Phe158 of the target was the most distinctive residue of this site: an aromatic side chain in a loop, next to Phe157 and close to greasy helix residues such as Leu112. The target was a putative methyltransferase, YcgJ, from a Spirochaetaceae bacterium. The binder was a 64-residue minibinder whose long first helix supplied most of the contacts, with two shorter helices and a loop supplying the rest. Every structure and every effect on binding described here was computed by a prediction model; none was measured in a laboratory.

Target sequence: MELGPGPGYVGLELTKKISVTSLTGCEISPAMLSIAQKNASDYNFPAQYVVGSCMEMPFENESFDTVISNGSLHEWENPLEAFQEIHRVLRHGGRFCITDLRRDVNPLKKALVYYVTRPKEMRRGLLTSLNAAYTVSEIIELLRHSDLRNAIVTRNFFGLCIAGEK

Starting design, the first "current lead": NLPDQFHYVFFVIFFINIYIESDDDDDEEMEEEILKMLKDLGVDNPELAVKIIRDMKKARKKSQ

Predicted complex (target, then binder):
Amino acid sequence: MELGPGPGYVGLELTKKISVTSLTGCEISPAMLSIAQKNASDYNFPAQYVVGSCMEMPFENESFDTVISNGSLHEWENPLEAFQEIHRVLRHGGRFCITDLRRDVNPLKKALVYYVTRPKEMRRGLLTSLNAAYTVSEIIELLRHSDLRNAIVTRNFFGLCIAGEK
Amino acid sequence: NLPDQFHYVFFVIFFINIYIESDDDDDEEMEEEILKMLKDLGVDNPELAVKIIRDMKKARKKSQ
């Protein structure tokens, strides 16, 4: 399952790289779901996208083998509730990987992210997202209060990764 | 339209991140894909941007 897929590119690109039997996306925006469904058709992959909140997902307990998210964590109103829901919908032995930008990226990396952001009108929005993003230390502290507290949190080049197993 | 473009920018950043973190020998194929994405975005000098990204990957490997 993919949380906050937007237009669905991350999940759909993963279906090209690994053997995936099904892909379900959970997205709050109906407009983005329409775009994601169109993109899934262009990829020739039978993805299912549903409207829902990551803090109250419209799925039963233990429904998924894997949960992924990219670029959404900084937008979650209550990340603790989202972590609990991720734990709930994963089967035992299920895995998760949550990625986002991190706020403490160095100035040269910020400059590259800024430069590749086009059209230029989107640069303020990208900087807003970067400034709203968590640090690794902040995520470790949030996770300590959740059922995902044993997750491994790592820095990557532009961001962070929260990875683990139920 | 702008929200779709914004999400595409996040995807491009995600892909660049995978490239830099990768230890694979398929650098040339991934670099060509990055160049295509940067051109699609309308970056002013996408070839220079790919060179900078490649240099950052080399610097990261050296610091390991």

### Variant 1: Ile13His and Val43Tyr

Ile13 sat in the binder's first helix and Val43 in the loop before its third. The Ile13His and Val43Tyr variant looked, by prediction, like a worse binder than the current lead. Ile13 had packed against target Phe158, and Val43 against target Tyr115 and Val116. The model gave no trustworthy placement for the replacements, so their contacts cannot be described. Polar histidine may have suited the greasy Phe158 surface poorly, but the two mutations were not separated. The starting design remained the lead.

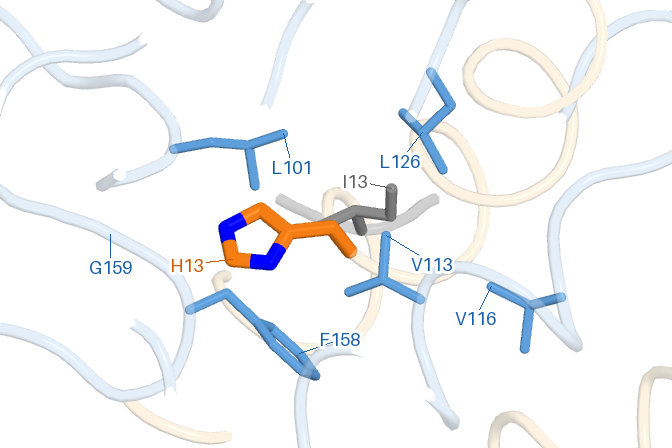
Ile13His laid onto the earlier pose, with the old side chain in gray, the new one in orange and target residues including Leu101, Val113 and Phe158 in blue. In every panel, a dashed line is a polar contact in that particular model; the description keeps to bonds found in a majority of the models.

### Variant 2: Leu2Phe and Ile53Gln

Leu2 lay at the start of the first helix, Ile53 in the third. Following Leu2Phe and Ile53Gln, the complex with the target was predicted to be less stable. Leu2 had packed on target Met122 and Ile53 on target Leu112; neither new side chain was placed reliably. Glutamine's polarity was a plausible drawback beside Leu112, though Leu2Phe may have contributed. The lead was unchanged.

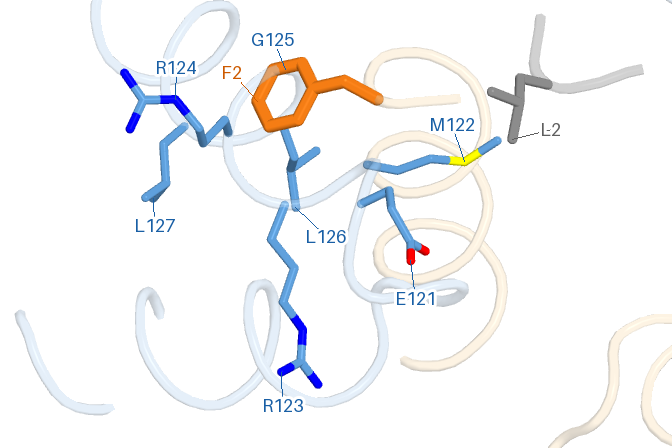
Leu2Phe laid onto the earlier pose, near target Glu121, Met122 and Leu126.

### Variant 3: Asp4Glu and Ile16Met

Both positions belonged to the first helix. On the predictions, I'd call Asp4Glu with Ile16Met a winner for binding the target. Asp4 had touched only target Ile35; Glu4 packed on Pro7 and Ile35 and hydrogen-bonded with Tyr9. Met16 kept the contact with Phe158 that Ile16 had made. Elsewhere, binder Asp44 lost its salt bridge with target Arg118. Glutamate's extra length probably helped it reach more of the target, but Met16 may share the credit. Both mutations were carried forward.

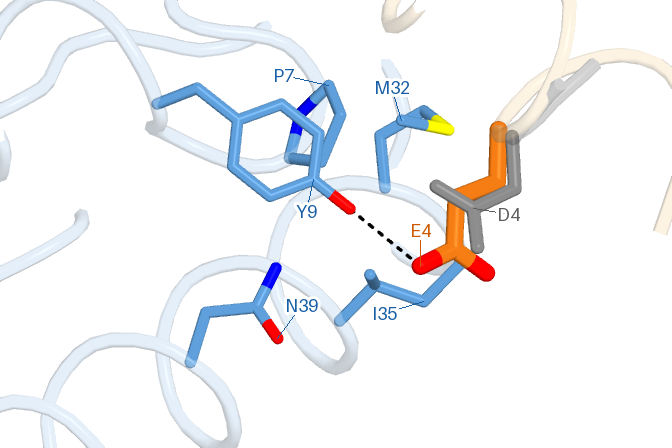
Asp4Glu beside target Pro7, Tyr9 and Ile35.

### Variant 4: Val43Thr and Ile53Leu

The loop and the third helix changed together. Where Val43Thr and Ile53Leu were made, this binder's predicted affinity climbed. Val43 had packed on target Tyr115 and Val116; Thr43 kept Val116 and added a side-chain hydrogen bond to its backbone. Ile53 had only grazed Leu112, whereas Leu53 packed on Phe158. The Asp44 salt bridge with Arg118 returned and binder Arg60 met Phe157, while Ile20 lost Phe158. Threonine is small yet able to hydrogen-bond, which may have suited the exposed backbone there. The pair joined the lead, its credit undivided.

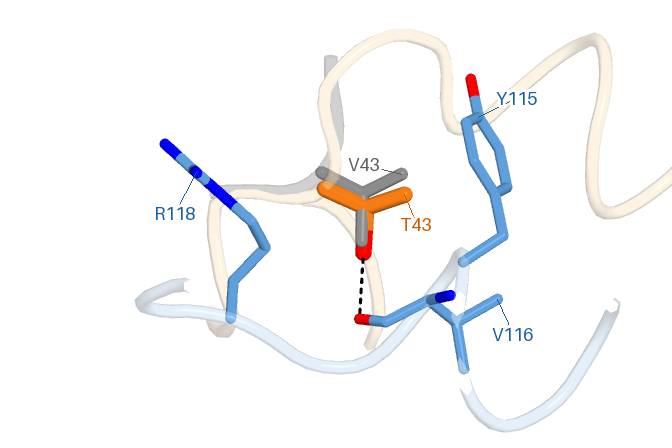
Val43Thr beside target Tyr115, Val116 and Arg118.

### Variant 5: Glu4Gln and Gln5Ile

These neighbors sat near the start of the first helix. The Glu4Gln and Gln5Ile variant looked, by prediction, like a worse binder than the current lead. Gln4 kept target Ile35 but lost Pro7, while Ile5 still packed on Met122, as Gln5 had. Loss of the negative charge at position 4 may have mattered, but the pair leaves that open. Glu4 and Gln5 stayed.

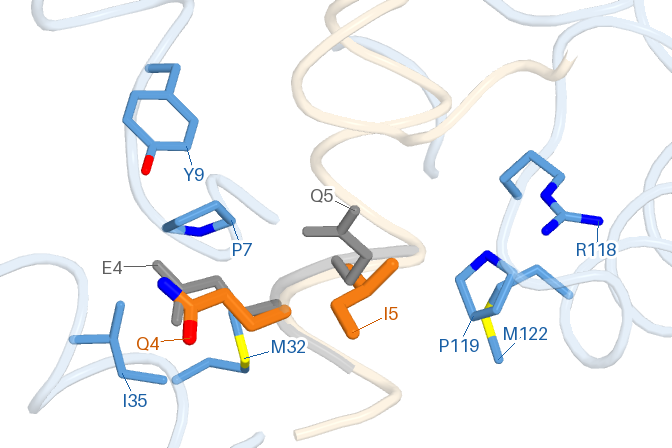
Glu4Gln and Gln5Ile, with target Pro7, Ile35 and Met122 among the residues drawn.

### Variant 6: Gln5Ser

Position 5 was now changed alone. Following Gln5Ser, the complex was predicted to be less stable. Gln5 had packed on target Met122; Ser5 made only slight contact with Met122 and Pro119. Serine was probably too short to cover this surface. Gln5 was retained.

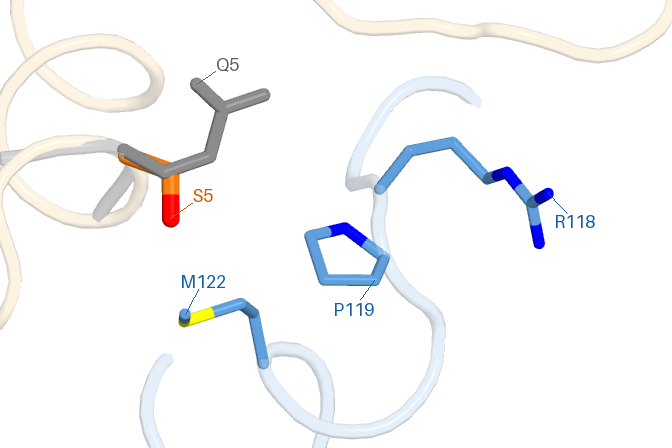
Gln5Ser beside target Arg118, Pro119 and Met122.

### Variant 7: Leu48Tyr

Leu48 lay in the third helix, at the edge of the interface. On the predictions, I'd call Leu48Tyr neutral for binding the target. Leucine had brushed target Tyr115, and tyrosine did no more. A side chain so lightly engaged probably had little influence. The lead kept Leu48.

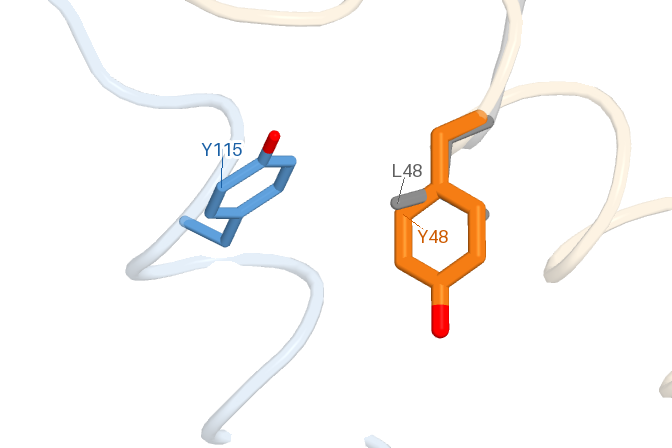
Leu48Tyr beside target Tyr115.

### Variant 8: Phe10Trp

Phe10 sat mid-interface on the first helix. Where Phe10Trp was made, this binder's predicted affinity slipped. Phe10 had packed on target Gly71, His74 and Leu101; Trp10 kept all three and added Ser129. The contacts therefore do not explain the loss, though tryptophan's greater bulk may have fitted less comfortably. Phe10 remained.

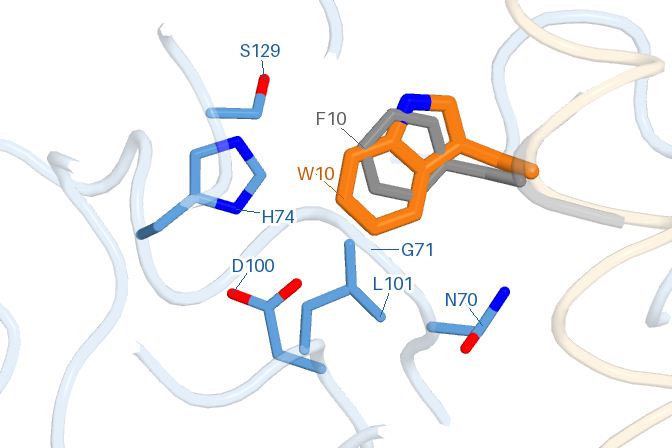
Phe10Trp among target Gly71, His74, Leu101 and Ser129.

### Variant 9: Phe6Leu and Phe10Asn

Two aromatic residues of the first helix were replaced together. The Phe6Leu and Phe10Asn variant looked, by prediction, like a worse binder than the current lead. Leu6 kept target Met122 and Gly125 but lost Leu126. Asn10 only grazed Asn70 and Gly71, giving up His74 and Leu101. Small, polar asparagine was a likely weakness in a place filled by phenylalanine, although this variant alone could not apportion the blame. Neither mutation was kept.

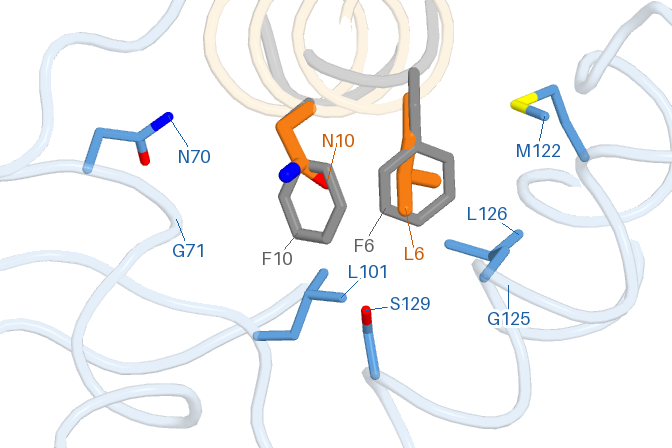
Phe6Leu and Phe10Asn, with target Gly71, Leu101, Met122 and Leu126 among the residues drawn.

### Variant 10: Ile20Val and Ala49Gln

Ile20 lay in the first helix, Ala49 in the third. Following Ile20Val and Ala49Gln, the complex was predicted to be far less stable. Ile20 had packed on target Phe157 and Ala49 on Tyr115, but the model could not place either replacement with confidence. Glutamine may have been too bulky where alanine had fitted against Tyr115; the share due to valine is unknown. Both original residues stayed.

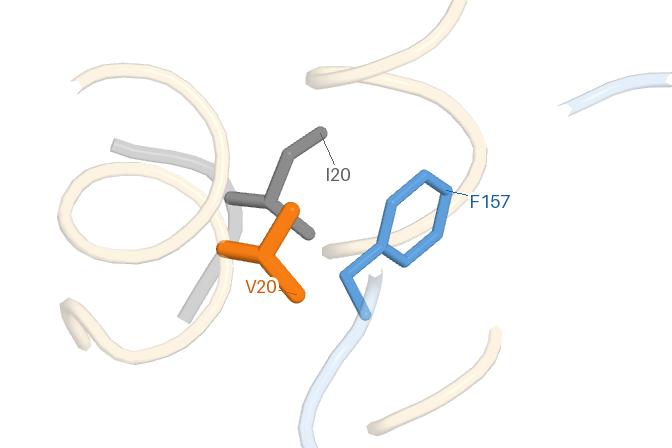
Ile20Val laid onto the earlier pose, beside target Phe157.

### Variant 11: Phe11Tyr

Phe11 faced the target from the first helix. On the predictions, I'd call Phe11Tyr neutral for binding the target. Both side chains packed on target Tyr9, Val10 and Glu13. Tyrosine kept the aromatic ring, which probably explains the similarity. Phe11 stayed in the lead.

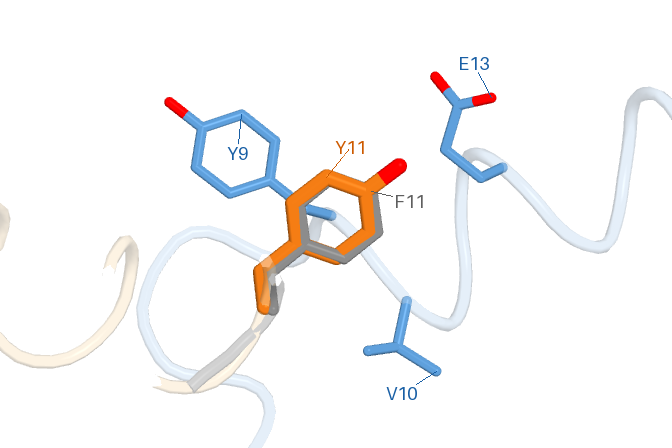
Phe11Tyr beside target Tyr9, Val10 and Glu13.

### Variant 12: Arg60His

Arg60 sat near the end of the third helix. Where Arg60His was made, this binder's predicted affinity climbed. Arginine had packed on target Phe157, and histidine did the same. The contact list does not account for the gain, but an aromatic ring may be a better partner for phenylalanine. His60 entered the lead.

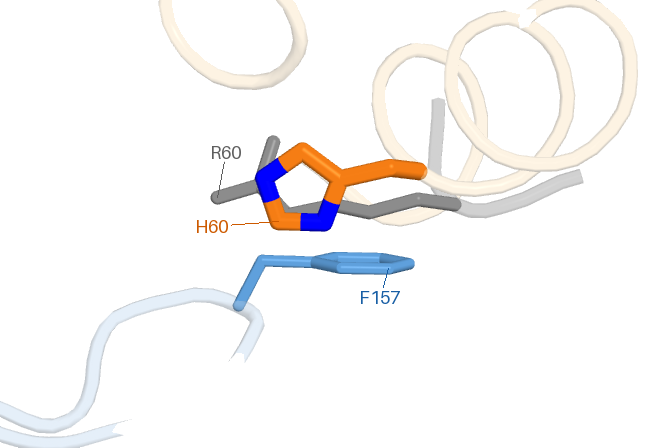
Arg60His beside target Phe157.

### Variant 13: Phe6Leu

This mutation had appeared earlier with Phe10Asn; here it stood alone. The Phe6Leu variant looked, by prediction, like a better binder than the current lead. Leu6 packed on target Met122, Gly125 and Leu126, just as Phe6 had, and the backbone of binder Phe10 gained a hydrogen bond to Asn70. Leucine's smaller size may have eased the fit. The result also points to Phe10Asn as the likelier fault in the earlier pair. Leu6 was carried forward.

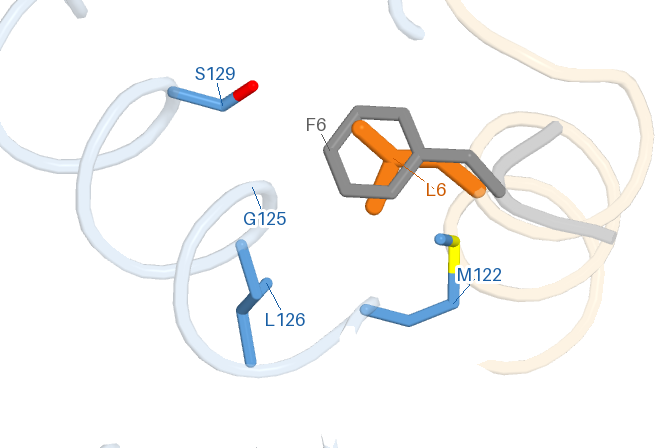
Phe6Leu beside target Met122, Gly125 and Leu126.

### Variant 14: His7Gln and Leu41Ser

His7 was in the first helix, Leu41 in the second. Following His7Gln and Leu41Ser, the complex was predicted to be less stable. His7 had packed on target Gly6 and Pro7 and hydrogen-bonded with Glu75; Gln7 kept only Pro7. Position 41 made the same light contacts with Val116, Arg118 and Pro119 either way, while binder Thr43 lost Val116. The missing polar partnership with Glu75 is a reasonable suspect, but not an isolated one. His7 and Leu41 stayed.

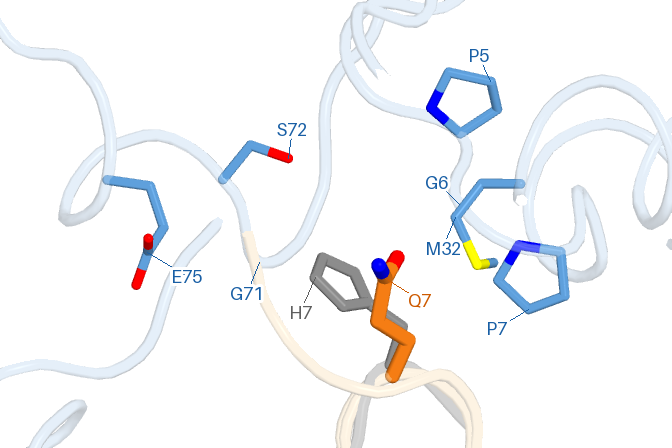
His7Gln, with target Gly6, Pro7 and Glu75 among the residues drawn.

### Variant 15: Phe10Met and Asp44Glu

The first helix and the loop changed together. On the predictions, I'd call Phe10Met with Asp44Glu a loser for binding the target. Met10 kept its backbone hydrogen bond to target Asn70 and its packing on Gly71 and Leu101, but lost His74 and Ser129. Glu44 touched Tyr115 and Arg118 as lightly as Asp44 had, and Thr43 gained Tyr115. Losing the aromatic ring at position 10 may have cost most. The lead was unchanged.

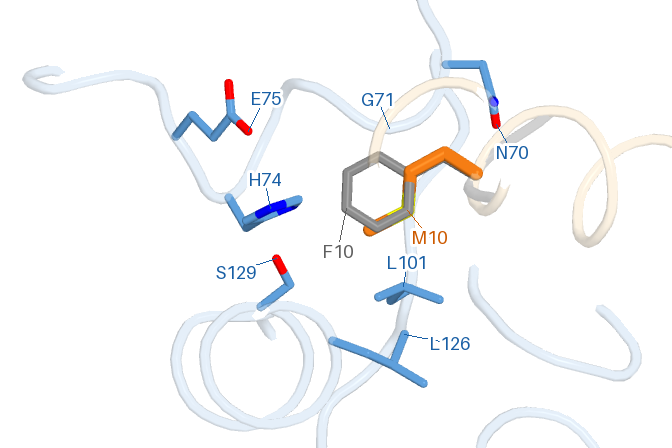
Phe10Met, with target Gly71, His74, Leu101 and Ser129 among the residues drawn.

### Variant 16: Leu6Ile and Ile13His

Both mutations lay in the first helix. Where Leu6Ile and Ile13His were made, this binder's predicted affinity slipped a long way. Leu6 had packed on target Met122, Gly125 and Leu126, and Ile13 on Leu101, Val113 and Phe158. Neither replacement was placed reliably. Polar histidine among such greasy neighbors is again a plausible cause, with Leu6Ile a possible contributor. Leu6 and Ile13 were retained.

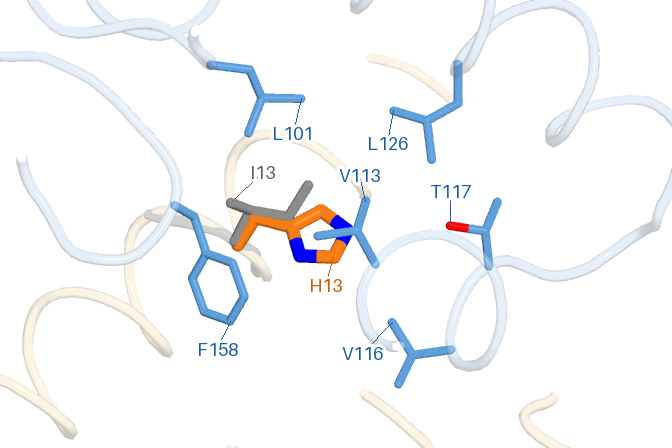
Ile13His laid onto the earlier pose, near target Leu101, Val113 and Phe158.

### Variant 17: Asp44Thr and Leu48Ile

The loop and the third helix were altered. The Asp44Thr and Leu48Ile variant looked, by prediction, like neither a better nor a worse binder than the current lead. Asp44 had lightly touched target Tyr115 and Arg118; Thr44 made a backbone hydrogen bond to Tyr115, while Asn45 lost its own. Ile48 gave up a faint contact with Tyr115. One hydrogen bond may simply have offset the other. The lead kept Asp44 and Leu48.

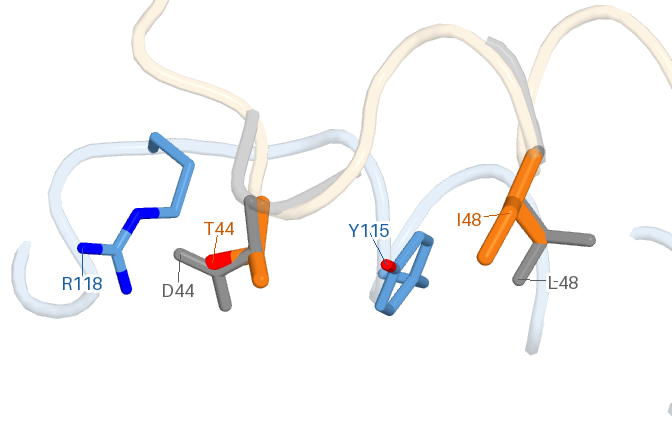
Asp44Thr and Leu48Ile beside target Tyr115 and Arg118.

### Variant 18: Gln5Met and Leu38Phe

Position 5 was in the first helix, position 38 in the second. Following Gln5Met and Leu38Phe, the complex was predicted to be more stable. Gln5 had hydrogen-bonded to the backbone of target Arg118 and packed on Pro119 and Met122; Met5 kept only Met122. Phe38 packed on Val116, as Leu38 had. Elsewhere, binder Leu2 gained Glu121, and Leu41 gained Val116 and a backbone-to-backbone hydrogen bond with Arg118, while Ile52 lost Leu112. More greasy surface may have outweighed the lost polar contact. Both mutations were carried forward, their credit shared.

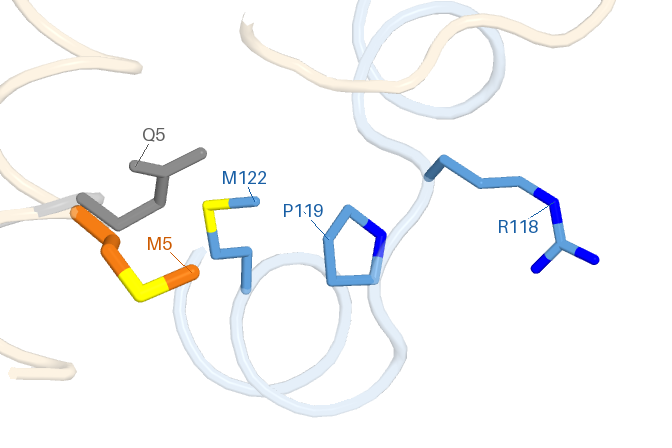
Gln5Met beside target Arg118, Pro119 and Met122.

### Variant 19: Thr43Asn

The loop residue Thr43 was changed alone. On the predictions, I'd call Thr43Asn a heavy loser for binding the target. Both side chains packed on target Tyr115 and Val116, but the hydrogen bond moved from the backbone of Val116 to that of Tyr115, and binder Asn45 lost its backbone bond to Tyr115. These modest shifts hardly explain so large a drop. Thr43 stayed.

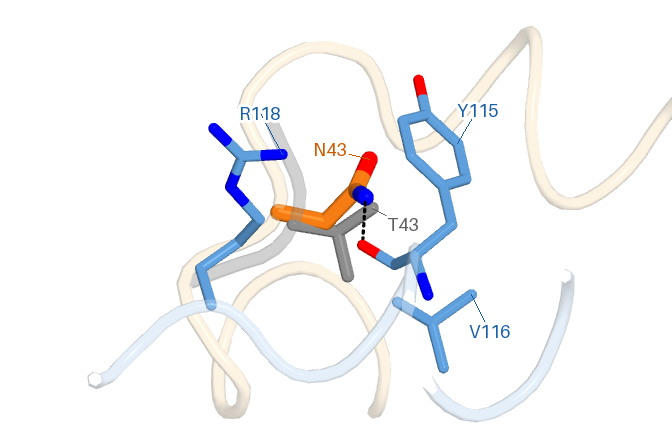
Thr43Asn beside target Tyr115, Val116 and Arg118.

### The final design

The best design overall was the lead from the Gln5Met and Leu38Phe variant. It carried Asp4Glu, Gln5Met, Phe6Leu, Ile16Met, Leu38Phe, Val43Thr, Ile53Leu and Arg60His, and was predicted to bind far better than the starting design.

Final design: NLPEMLHYVFFVIFFMNIYIESDDDDDEEMEEEILKMFKDLGTDNPELAVKILRDMKKAHKKSQ

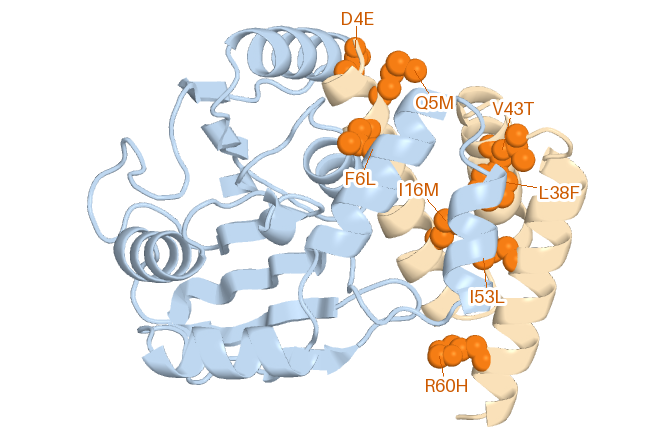
The whole final complex, with the target in pale blue, the binder in pale orange and the side chains that differ from the start as orange spheres.

### What this target wants from a binder

The predictions favored a first helix that is greasy where it meets the target. Position 10 wanted phenylalanine: tryptophan alone did worse, as did asparagine and methionine in pairs. Position 6 favored leucine over phenylalanine. Position 13 is best left as isoleucine, since histidine fared badly twice, though always in company. Position 11 accepted either phenylalanine or tyrosine.

At position 5, serine was too little; methionine looked promising, but arrived with Phe38. Glutamate at position 4 and histidine at position 7 gave polar contacts worth keeping, on evidence from paired mutations.

In the loop, position 43 favored threonine, and asparagine should be avoided. Toward Phe157 and Phe158, the predictions favored histidine at position 60 and, less certainly, leucine at position 53. Positions 44 and 48 tolerated change, so the salt bridge with Arg118 was not clearly essential. The broad advice is to match greasy surface with well-sized greasy side chains, and to place polar groups only where the target offers them a partner.